Side-chain variants of an antibody Fv against a bacterial HMA domain

A glutamate near the end of a helix marks this site on a bacterial HMA domain-containing protein: in the starting model, the heavy and light chains of an antibody Fv converge on it. All structures and binding effects described here are computed, and none of these antibodies has been made or assayed.

Target sequence: MFKSITFEVIGDQRLNCEKCEQRVTRLLTPLGGVRQVHAQAHDQRINVLFDTTAVEPAALAACLGEAGYETRVVG

Starting Fv: VH: QVQLVQSGAEVKKPGASVKVSCKAFGYTPGLKFMHWVRQAPGQGLEWVGWILINYGQVRYAQKFQGRVTMTRDTSISTAYMELSRLRSDDTAVYYCARVAYYGGRYRGEYWGQGTMVTVSS VL: DIQMTQSPSSVSASVGDRVTIACQASQSVGYSLNWYQQRPGKAPQLLIYKASRLESGVPSRFSGSGSGTDFTLTINSLQPEDFATYYCQQKFDIPSTFGGGTKLEIK

Computed backbone of the complex, before any changes:
């Protein structure tokens, strides 16, 4: 079952440009169960479409944390 | 308190493989990345890769892609790194380092004691 | 790959001194920069994560600063146990990479 989740980037390390958006996509897409990643620098949002039976939101947040992005779930 | 205990020193011939284990003691909830980092004698630190223990997802440094395999057995709280087609410049101390997250938040980093791997003819 | 350059490669100092160690990245790593201490024959230990955040159990005489490409580790009032090798590490991009190390020796 696929669900959409939205993270907001809240720490000092921000999404600053298109290259940062592409890096976030490369970070998350290899995780099993991730279908689609859309990172938006203008509103500091990361939208992920994922298979709820294969991956949890906490794993997505942890991978972002390993790259230095602090996040919270907003939708 | 978390403690990581690695398997003992190994001596290998060129062309062989080595598998180093890293056992975690002390339960912690949440998600864990096990990083592997090596250090050749008298040299600095080199990142080999990580495994996301909960899912088995891996990422490797490109120079090791095709020669390294990282696995885990969650039933015994143990992660493994196997390096194949060994050569003399793989001689190093291999460390495991665990980074933990709970609720999406950083919860600490702990290192194993290191495993010396010597590759000699 | 992002190269991390540390300076100086070694430094001699006395107990009570203030020491500053620099780390420069070949491209921006944001705040994704760790500092480690490694005593001879021991595993590295995390001191500072995300450029400036002190790891639990690390004395407050250690501090980190910087962002982007230029980072600094400062040790105020050196203690005998601080004589070790120090490494920076970027965790922004894969492969994660370390600086070459700075050996801090007692004199």
């Amino acid at each position: 079952m696929f669900k959409s989740i939205t993270f907001e980037v809240i720490g000092d390390q921000r999404l600053n440009c298109e290259k940062c958006e592409q890096r976030v996509t490369r970070l998350l897409t290899p995780l099993g169960g991730v279908r689609q990643v859309h990172a938006q620098a203008h509103d500091q949002r990361i939208n992920v479409l994922f298979d709820t039976t294969a991956v949890e939101p906490a794993a997505l947040a942890a991978c972002l944390g390993e790259a230095g992005y602090e996040t919270r779930v907003v939708g | 308190q978390v403690q990581l205990v690695q398997s003992g020193a190994e001596v290998k011939k060129p062309g062989a493989s080595v598998k180093v284990s890293c056992k975690a003691f002390g339960y912690t909830p949440g998600l864990k990345f096990m990083h592997w980092v090596r250090q050749a004698p008298g040299q600095g630190l080199e990142w080999v890769g990580w495994i996301l223990i909960n899912y088995g997802q891996v990422r490797y440094a490109q120079k090791f892609q095709g020669r390294v395999t990282m696995t885990r057995d969650t039933s015994i709280s143990t992660a493994y790194m196997e390096l194949s087609r060994l050569r003399s410049d793989d001689t190093a101390v291999y460390y495991c380092a665990r980074v933990a997250y709970y609720g999406g938040r950083y919860r600490g980093e702990y290192w194993g004691q290191g495993t010396m791997v010597t590759v000699s003819s | 790959d992002i190269q991390m350059t540390q300076s100086p490669s070694s430094v001699s100092a006395s107990v009570g001194d203030r020491v500053t160690i620099a780390c420069q990245a070949s491209q921006s790593v944001g705040y994704s920069l760790n500092w480690y201490q490694q005593r001879p024959g021991k595993a590295p230990q995390l001191l500072i994560y995300k450029a400036s955040r002190l790891e639990s159990g690390v004395p407050s005489r250690f501090s980190g600063s910087g962002s982007g490409t230029d980072f600094t580790l400062t040790i105020n009032s050196l203690q005998p146990e601080d004589f070790a090798t120090y490494y920076c590490q970027q965790k922004f991009d894969i492969p994660s990479t370390f600086g070459g190390g700075t050996k801090l020796e007692i004199k």

Numbering is sequential along each chain and follows no antibody scheme. Binder residues are marked heavy or light, and unmarked residues belong to the target. The glutamate, Glu66, meets heavy Phe33, heavy His35, heavy Val99, heavy Tyr101 and light Lys91. Each mutant is built on and compared with the template, the best design so far, which is initially the starting Fv.

1. Heavy Tyr55Phe with light Gln27Leu leaves predicted affinity about the same. Without its hydroxyl, the CDR-H2 ring still lies against Ala59 and exchanges Val55 for Glu56. Light position 27, in CDR-L1, only grazes Arg23 with either side chain. The template stands.

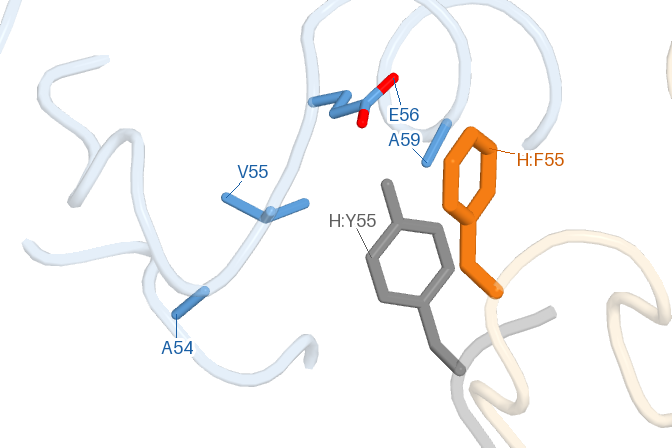
Heavy Tyr55Phe, with the old side chain in gray, the new one in orange, and target Val55, Glu56 and Ala59 in blue. These views use one predicted model apiece and draw its polar contacts as dashes; the text goes by what most predictions agree on, which may be fewer bonds.

2. Heavy Phe33Tyr with heavy His35Tyr is predicted to weaken binding greatly and is discarded. In the template's CDR-H1, the phenylalanine covers Ala62, Cys63 and Glu66, and the histidine hydrogen-bonds to Glu66. The mutant cannot be placed reliably on the target, so crowding by the larger side chains is only a conjecture.

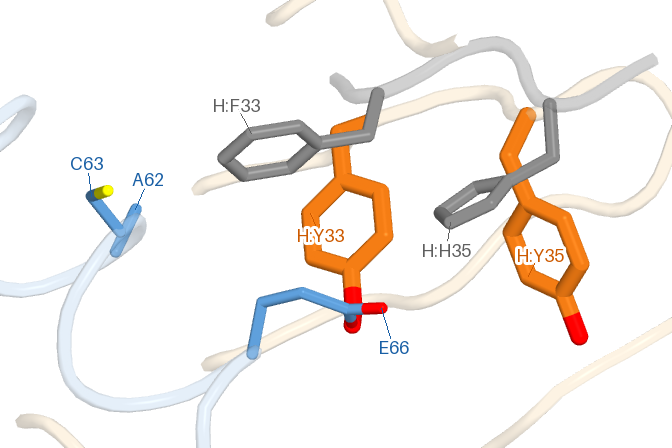
Heavy Phe33Tyr and heavy His35Tyr beside target Ala62, Cys63 and Glu66.

3. Heavy Phe33Lys with heavy Tyr101Thr comes out far behind in the prediction and is set aside. The CDR-H3 tyrosine ordinarily rests on Ala62, Gly65 and Glu66, hydrogen-bonding to the glutamate's side chain and backbone. No dependable bound structure emerges, plausibly because both aromatic rings are withdrawn from this helix.

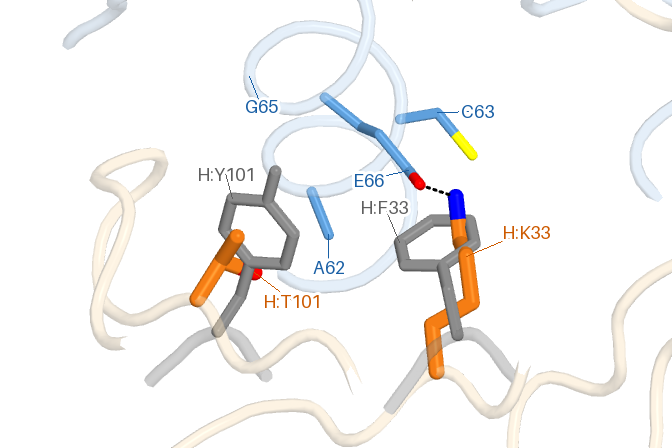
Heavy Phe33Lys and heavy Tyr101Thr with target Ala62, Cys63, Gly65 and Glu66.

4. With light Arg53Lys and light Lys91Thr, predicted affinity is lower, and the template is retained. Light position 53, in CDR-L2, moves its salt bridge from Glu70 to Asp12. In CDR-L3, the short, neutral threonine cannot replace the lysine's salt bridge to Glu66, which also loses its packing with heavy Val99 and its backbone hydrogen bond with heavy Tyr101. This mutant alone cannot apportion the cost.

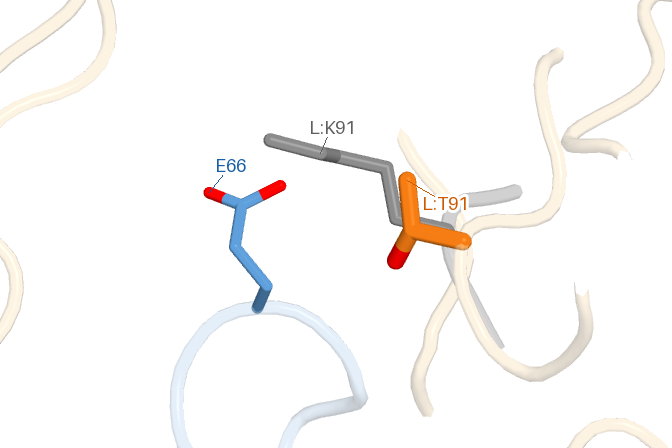
Light Lys91Thr beside target Glu66.

5. Light Gly30Gln is predicted to strengthen binding. The CDR-L1 glycine scarcely reaches Gln13, whereas glutamine lies against it and hydrogen-bonds to the backbone of Arg14. The gain probably comes from placing a side chain in previously empty space. This mutant becomes the template.

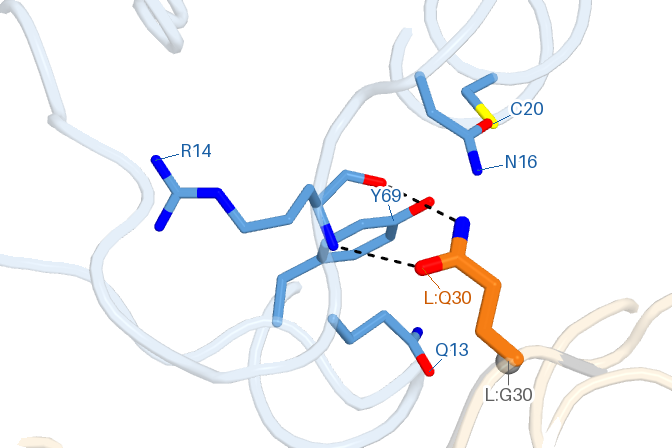
Light Gly30Gln among target Gln13, Arg14, Cys20 and Tyr69.

6. For heavy Phe33Tyr with heavy Tyr101Ser, the predicted effect is strongly negative, and neither is kept. The new tyrosine hydrogen-bonds to the Ala62 backbone but gives up Cys63. Serine holds no lasting contact with the target, and heavy Val99 leaves Glu66, suggesting that the glutamate is now poorly enclosed.

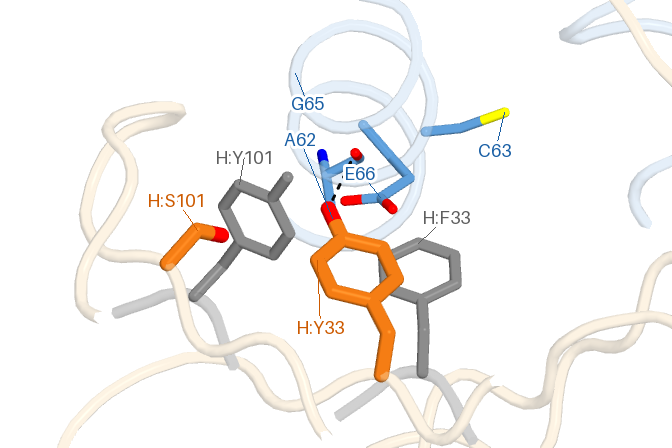
Heavy Phe33Tyr and heavy Tyr101Ser near target Ala62, Cys63, Gly65 and Glu66.

7. Heavy Ala100Asp with light Phe92Leu comes out ahead in the prediction, and both enter the template. In CDR-L3, leucine keeps the phenylalanine's contact with Arg23 and trades Gln13 for Tyr69, to which light Gln30 now hydrogen-bonds. Heavy position 100, in CDR-H3, has no stable target contact before or after. A better fit for leucine is plausible, but an indirect contribution from aspartate cannot be excluded.

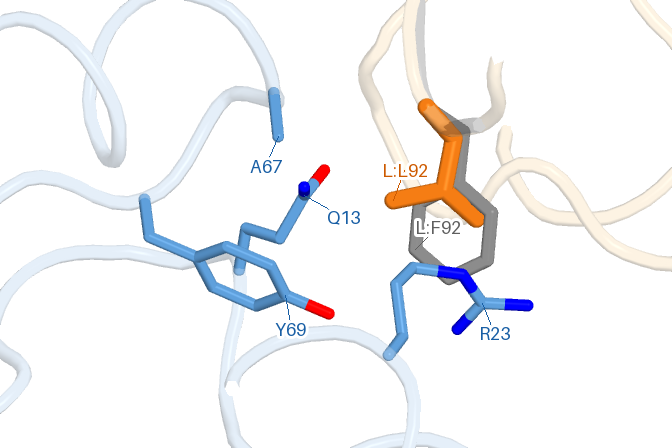
Light Phe92Leu with target Gln13, Arg23 and Tyr69.

8. Heavy Phe33Tyr alone is expected to hurt binding and is rejected. The ring stays on Ala62 and Glu66, but a backbone hydrogen bond replaces its packing against Cys63, and heavy Val99 again parts from Glu66. The new bond apparently fails to repay the cost of accommodating a polar hydroxyl against the helix.

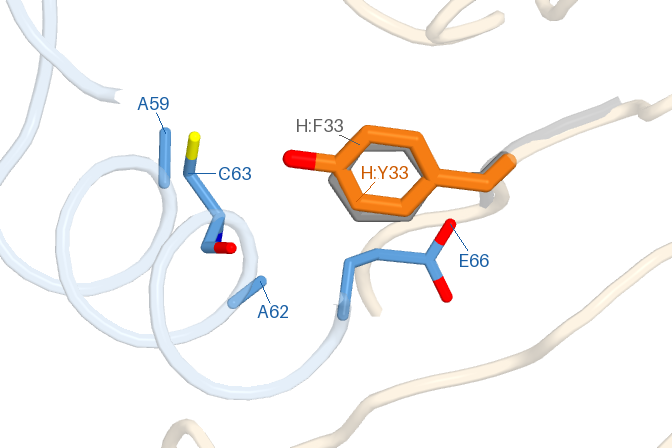
Heavy Phe33Tyr beside target Ala62, Cys63 and Glu66.

9. Light Gln30Met makes little difference to predicted affinity, so glutamine stays. Methionine forfeits the hydrogen bonds to Tyr69 and the Arg14 backbone, and nestles against Gln13, Cys20 and Tyr69. Nonpolar contact seems able to substitute for the polar bonds.

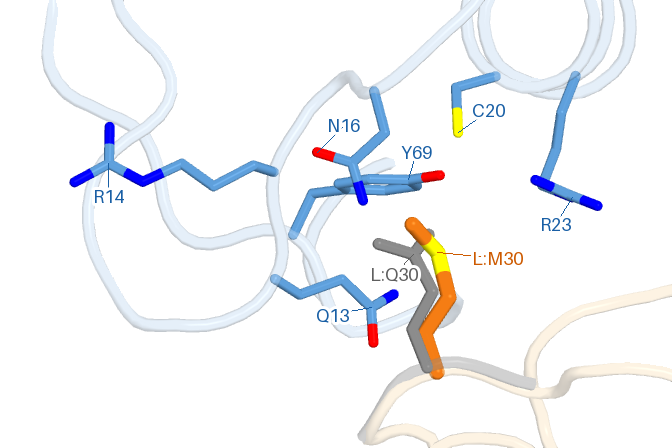
Light Gln30Met among target Gln13, Arg14, Cys20 and Tyr69.

10. Light Lys50Glu lowers predicted affinity and is not adopted. The CDR-L2 lysine forms a salt bridge with Glu70 and both touches and hydrogen-bonds to Gly68. Glutamate merely brushes Gly68, while light Arg53 loses Glu70 and heavy Val99 loses Glu66. Repulsion between the new carboxylate and Glu70 is a likely cause.

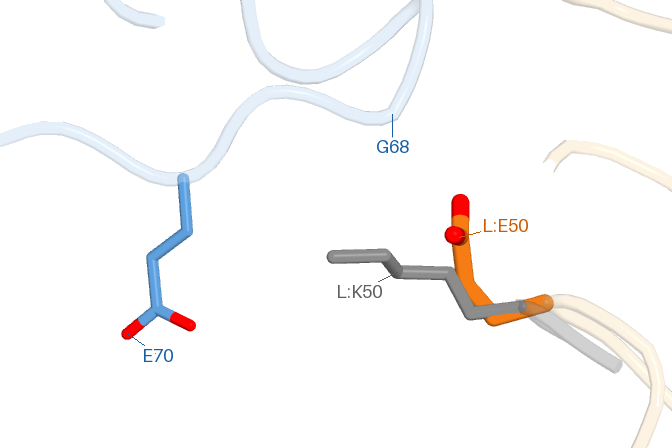
Light Lys50Glu near target Gly68 and Glu70.

11. Heavy Leu31Phe is level with the template in the prediction and is not carried forward. The CDR-H1 ring preserves leucine's contacts with Ala58, Ala59 and Ala62 and adds Glu56. Meanwhile, heavy Tyr55 stops packing against Glu56 and heavy Gln57 loses its bond to the Gly32 backbone, so gains and losses may cancel.

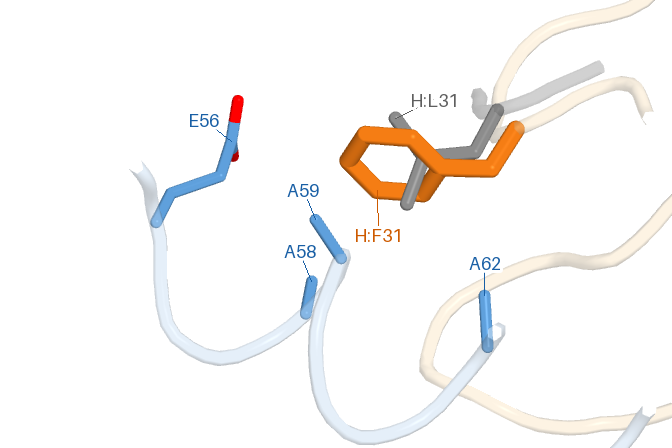
Heavy Leu31Phe with target Glu56, Ala58, Ala59 and Ala62.

12. For light Gln30Leu, the predicted effect is neutral, and the template is unchanged. Leucine leans on Gln13 and Tyr69 without glutamine's hydrogen bonds. Like methionine, it suggests that occupying the space beside Gln13 matters more than polarity.

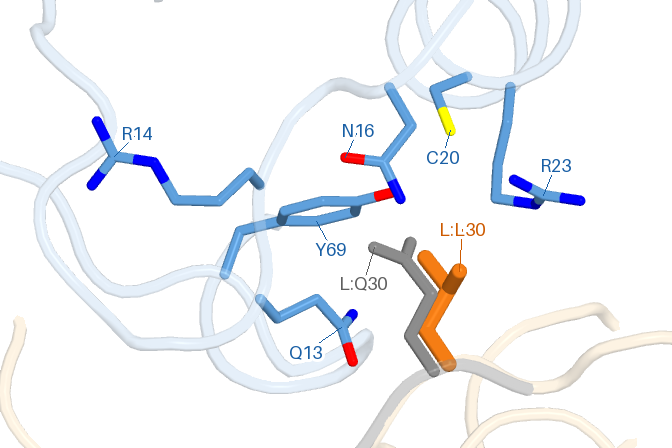
Light Gln30Leu beside target Gln13, Arg14 and Tyr69.

13. Heavy Tyr55Phe with heavy Gly104Ala is expected neither to help nor to hurt, and the template stands. Phenylalanine remains against Glu56 and Ala59 but loses Val55 and the hydrogen bonds that tyrosine makes to Glu56 in this template. Heavy position 104, in CDR-H3, stays peripheral. New contacts elsewhere, including a salt bridge from light Asp93 to Arg26, may compensate.

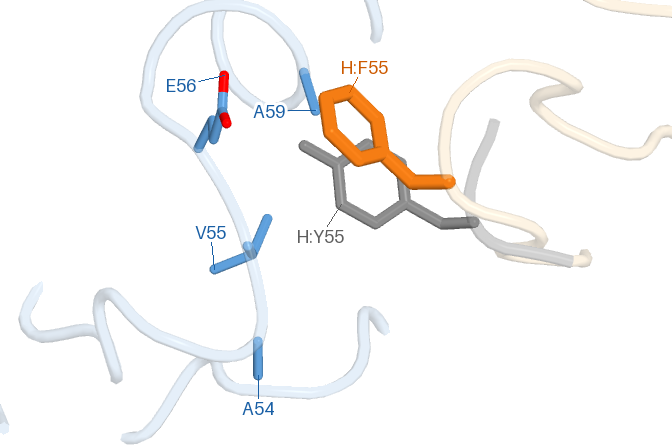
Heavy Tyr55Phe near target Val55, Glu56 and Ala59.

14. With heavy Phe33Lys alone, predicted affinity is much lower, so phenylalanine stays. Lysine gains a salt bridge to Glu66 but abandons Ala62 and Cys63, while heavy Leu31 loses Ala58 and heavy Tyr55 loses Glu56. A complementary charge appears to be a poor substitute for a flat, nonpolar cover over the helix.

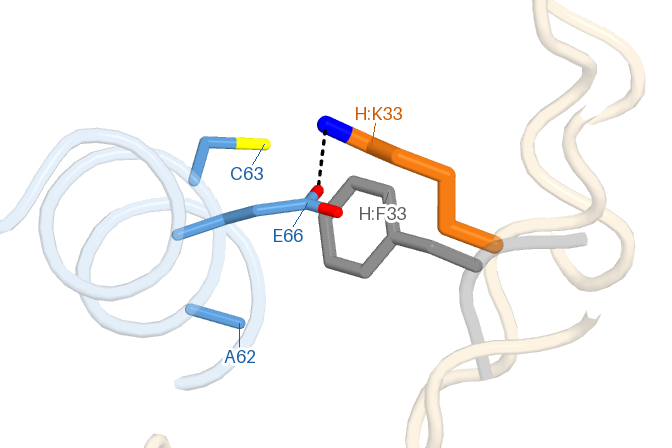
Heavy Phe33Lys with target Ala62, Cys63 and Glu66.

15. Light Arg53Lys alone leaves predicted binding essentially unchanged and is not retained. Lysine drifts off the target, giving up arginine's salt bridge to Glu70, and light Lys50 loses its own bridge and its hydrogen bond to Gly68. These bonds therefore seem dispensable. Although the template has since changed, the result points to light Lys91Thr as the likelier liability in mutant 4.

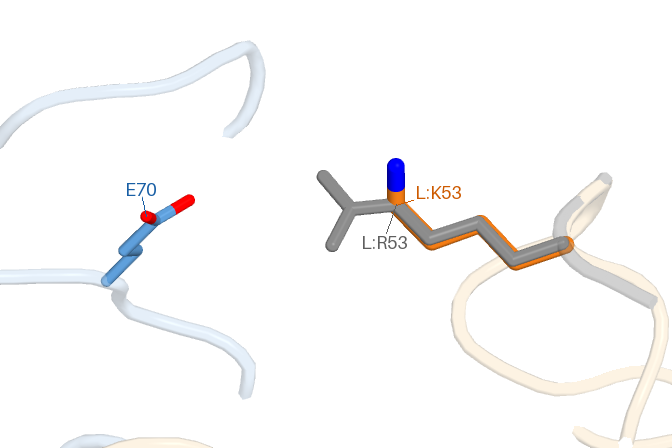
Light Arg53Lys beside target Glu70.

16. Heavy Gln57Asp gives higher predicted affinity and joins the template. Both CDR-H2 residues touch target Leu31 and hydrogen-bond to the Gly32 backbone, so their own contacts do not explain the gain. Heavy Arg59 acquires a hydrogen bond to the Leu27 backbone, but that bond also appears in mutants 10 and 13, which bring no predicted improvement.

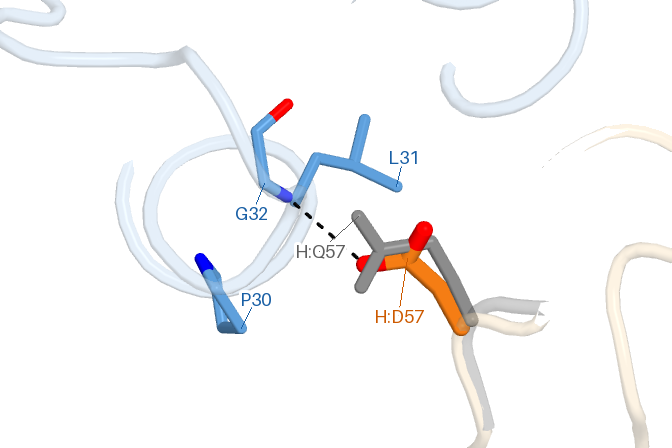
Heavy Gln57Asp with target Pro30, Leu31 and Gly32.

The best design overall is mutant 16, which carries light Gly30Gln, light Phe92Leu, heavy Ala100Asp and heavy Gln57Asp. It comes out far ahead of the starting Fv in the prediction, and its interface is modelled with confidence.

Final Fv: VH: QVQLVQSGAEVKKPGASVKVSCKAFGYTPGLKFMHWVRQAPGQGLEWVGWILINYGDVRYAQKFQGRVTMTRDTSISTAYMELSRLRSDDTAVYYCARVDYYGGRYRGEYWGQGTMVTVSS VL: DIQMTQSPSSVSASVGDRVTIACQASQSVQYSLNWYQQRPGKAPQLLIYKASRLESGVPSRFSGSGSGTDFTLTINSLQPEDFATYYCQQKLDIPSTFGGGTKLEIK

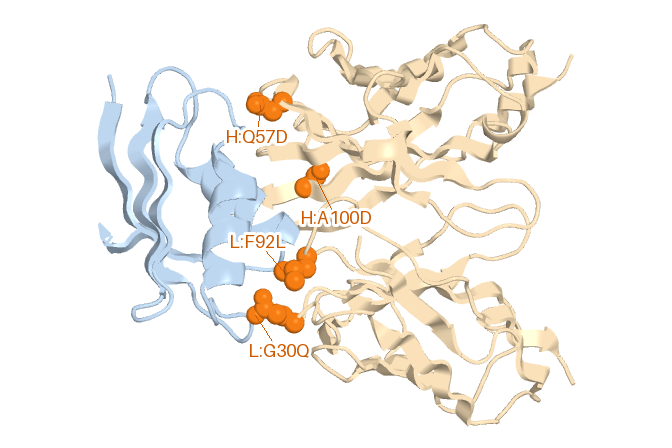
The whole final complex, with the target in pale blue, the binder in pale orange and the side chains that differ from the start as orange spheres.

The predictions favor a binder that encloses Glu66 and covers the helix leading up to it. Heavy position 33 is best served by phenylalanine, whose nonpolar ring outperforms tyrosine and lysine despite their added polar bonds. The glutamate's polar partners are heavy His35, heavy Tyr101 and the positively charged light Lys91. All appear worth preserving, although each is replaced only alongside another mutation.

Around this core, the predictions prefer a substantial side chain to glycine at light position 30, with glutamine, methionine and leucine performing alike. They also favor aspartate at heavy position 57, and light Leu92 together with heavy Asp100. Heavy positions 31 and 55 and light position 53 tolerate the conservative exchanges tried. The changes to avoid are a hydroxyl or positive charge at heavy position 33, an acid facing Glu70 at light position 50, and probably small side chains in place of heavy Tyr101 or light Lys91.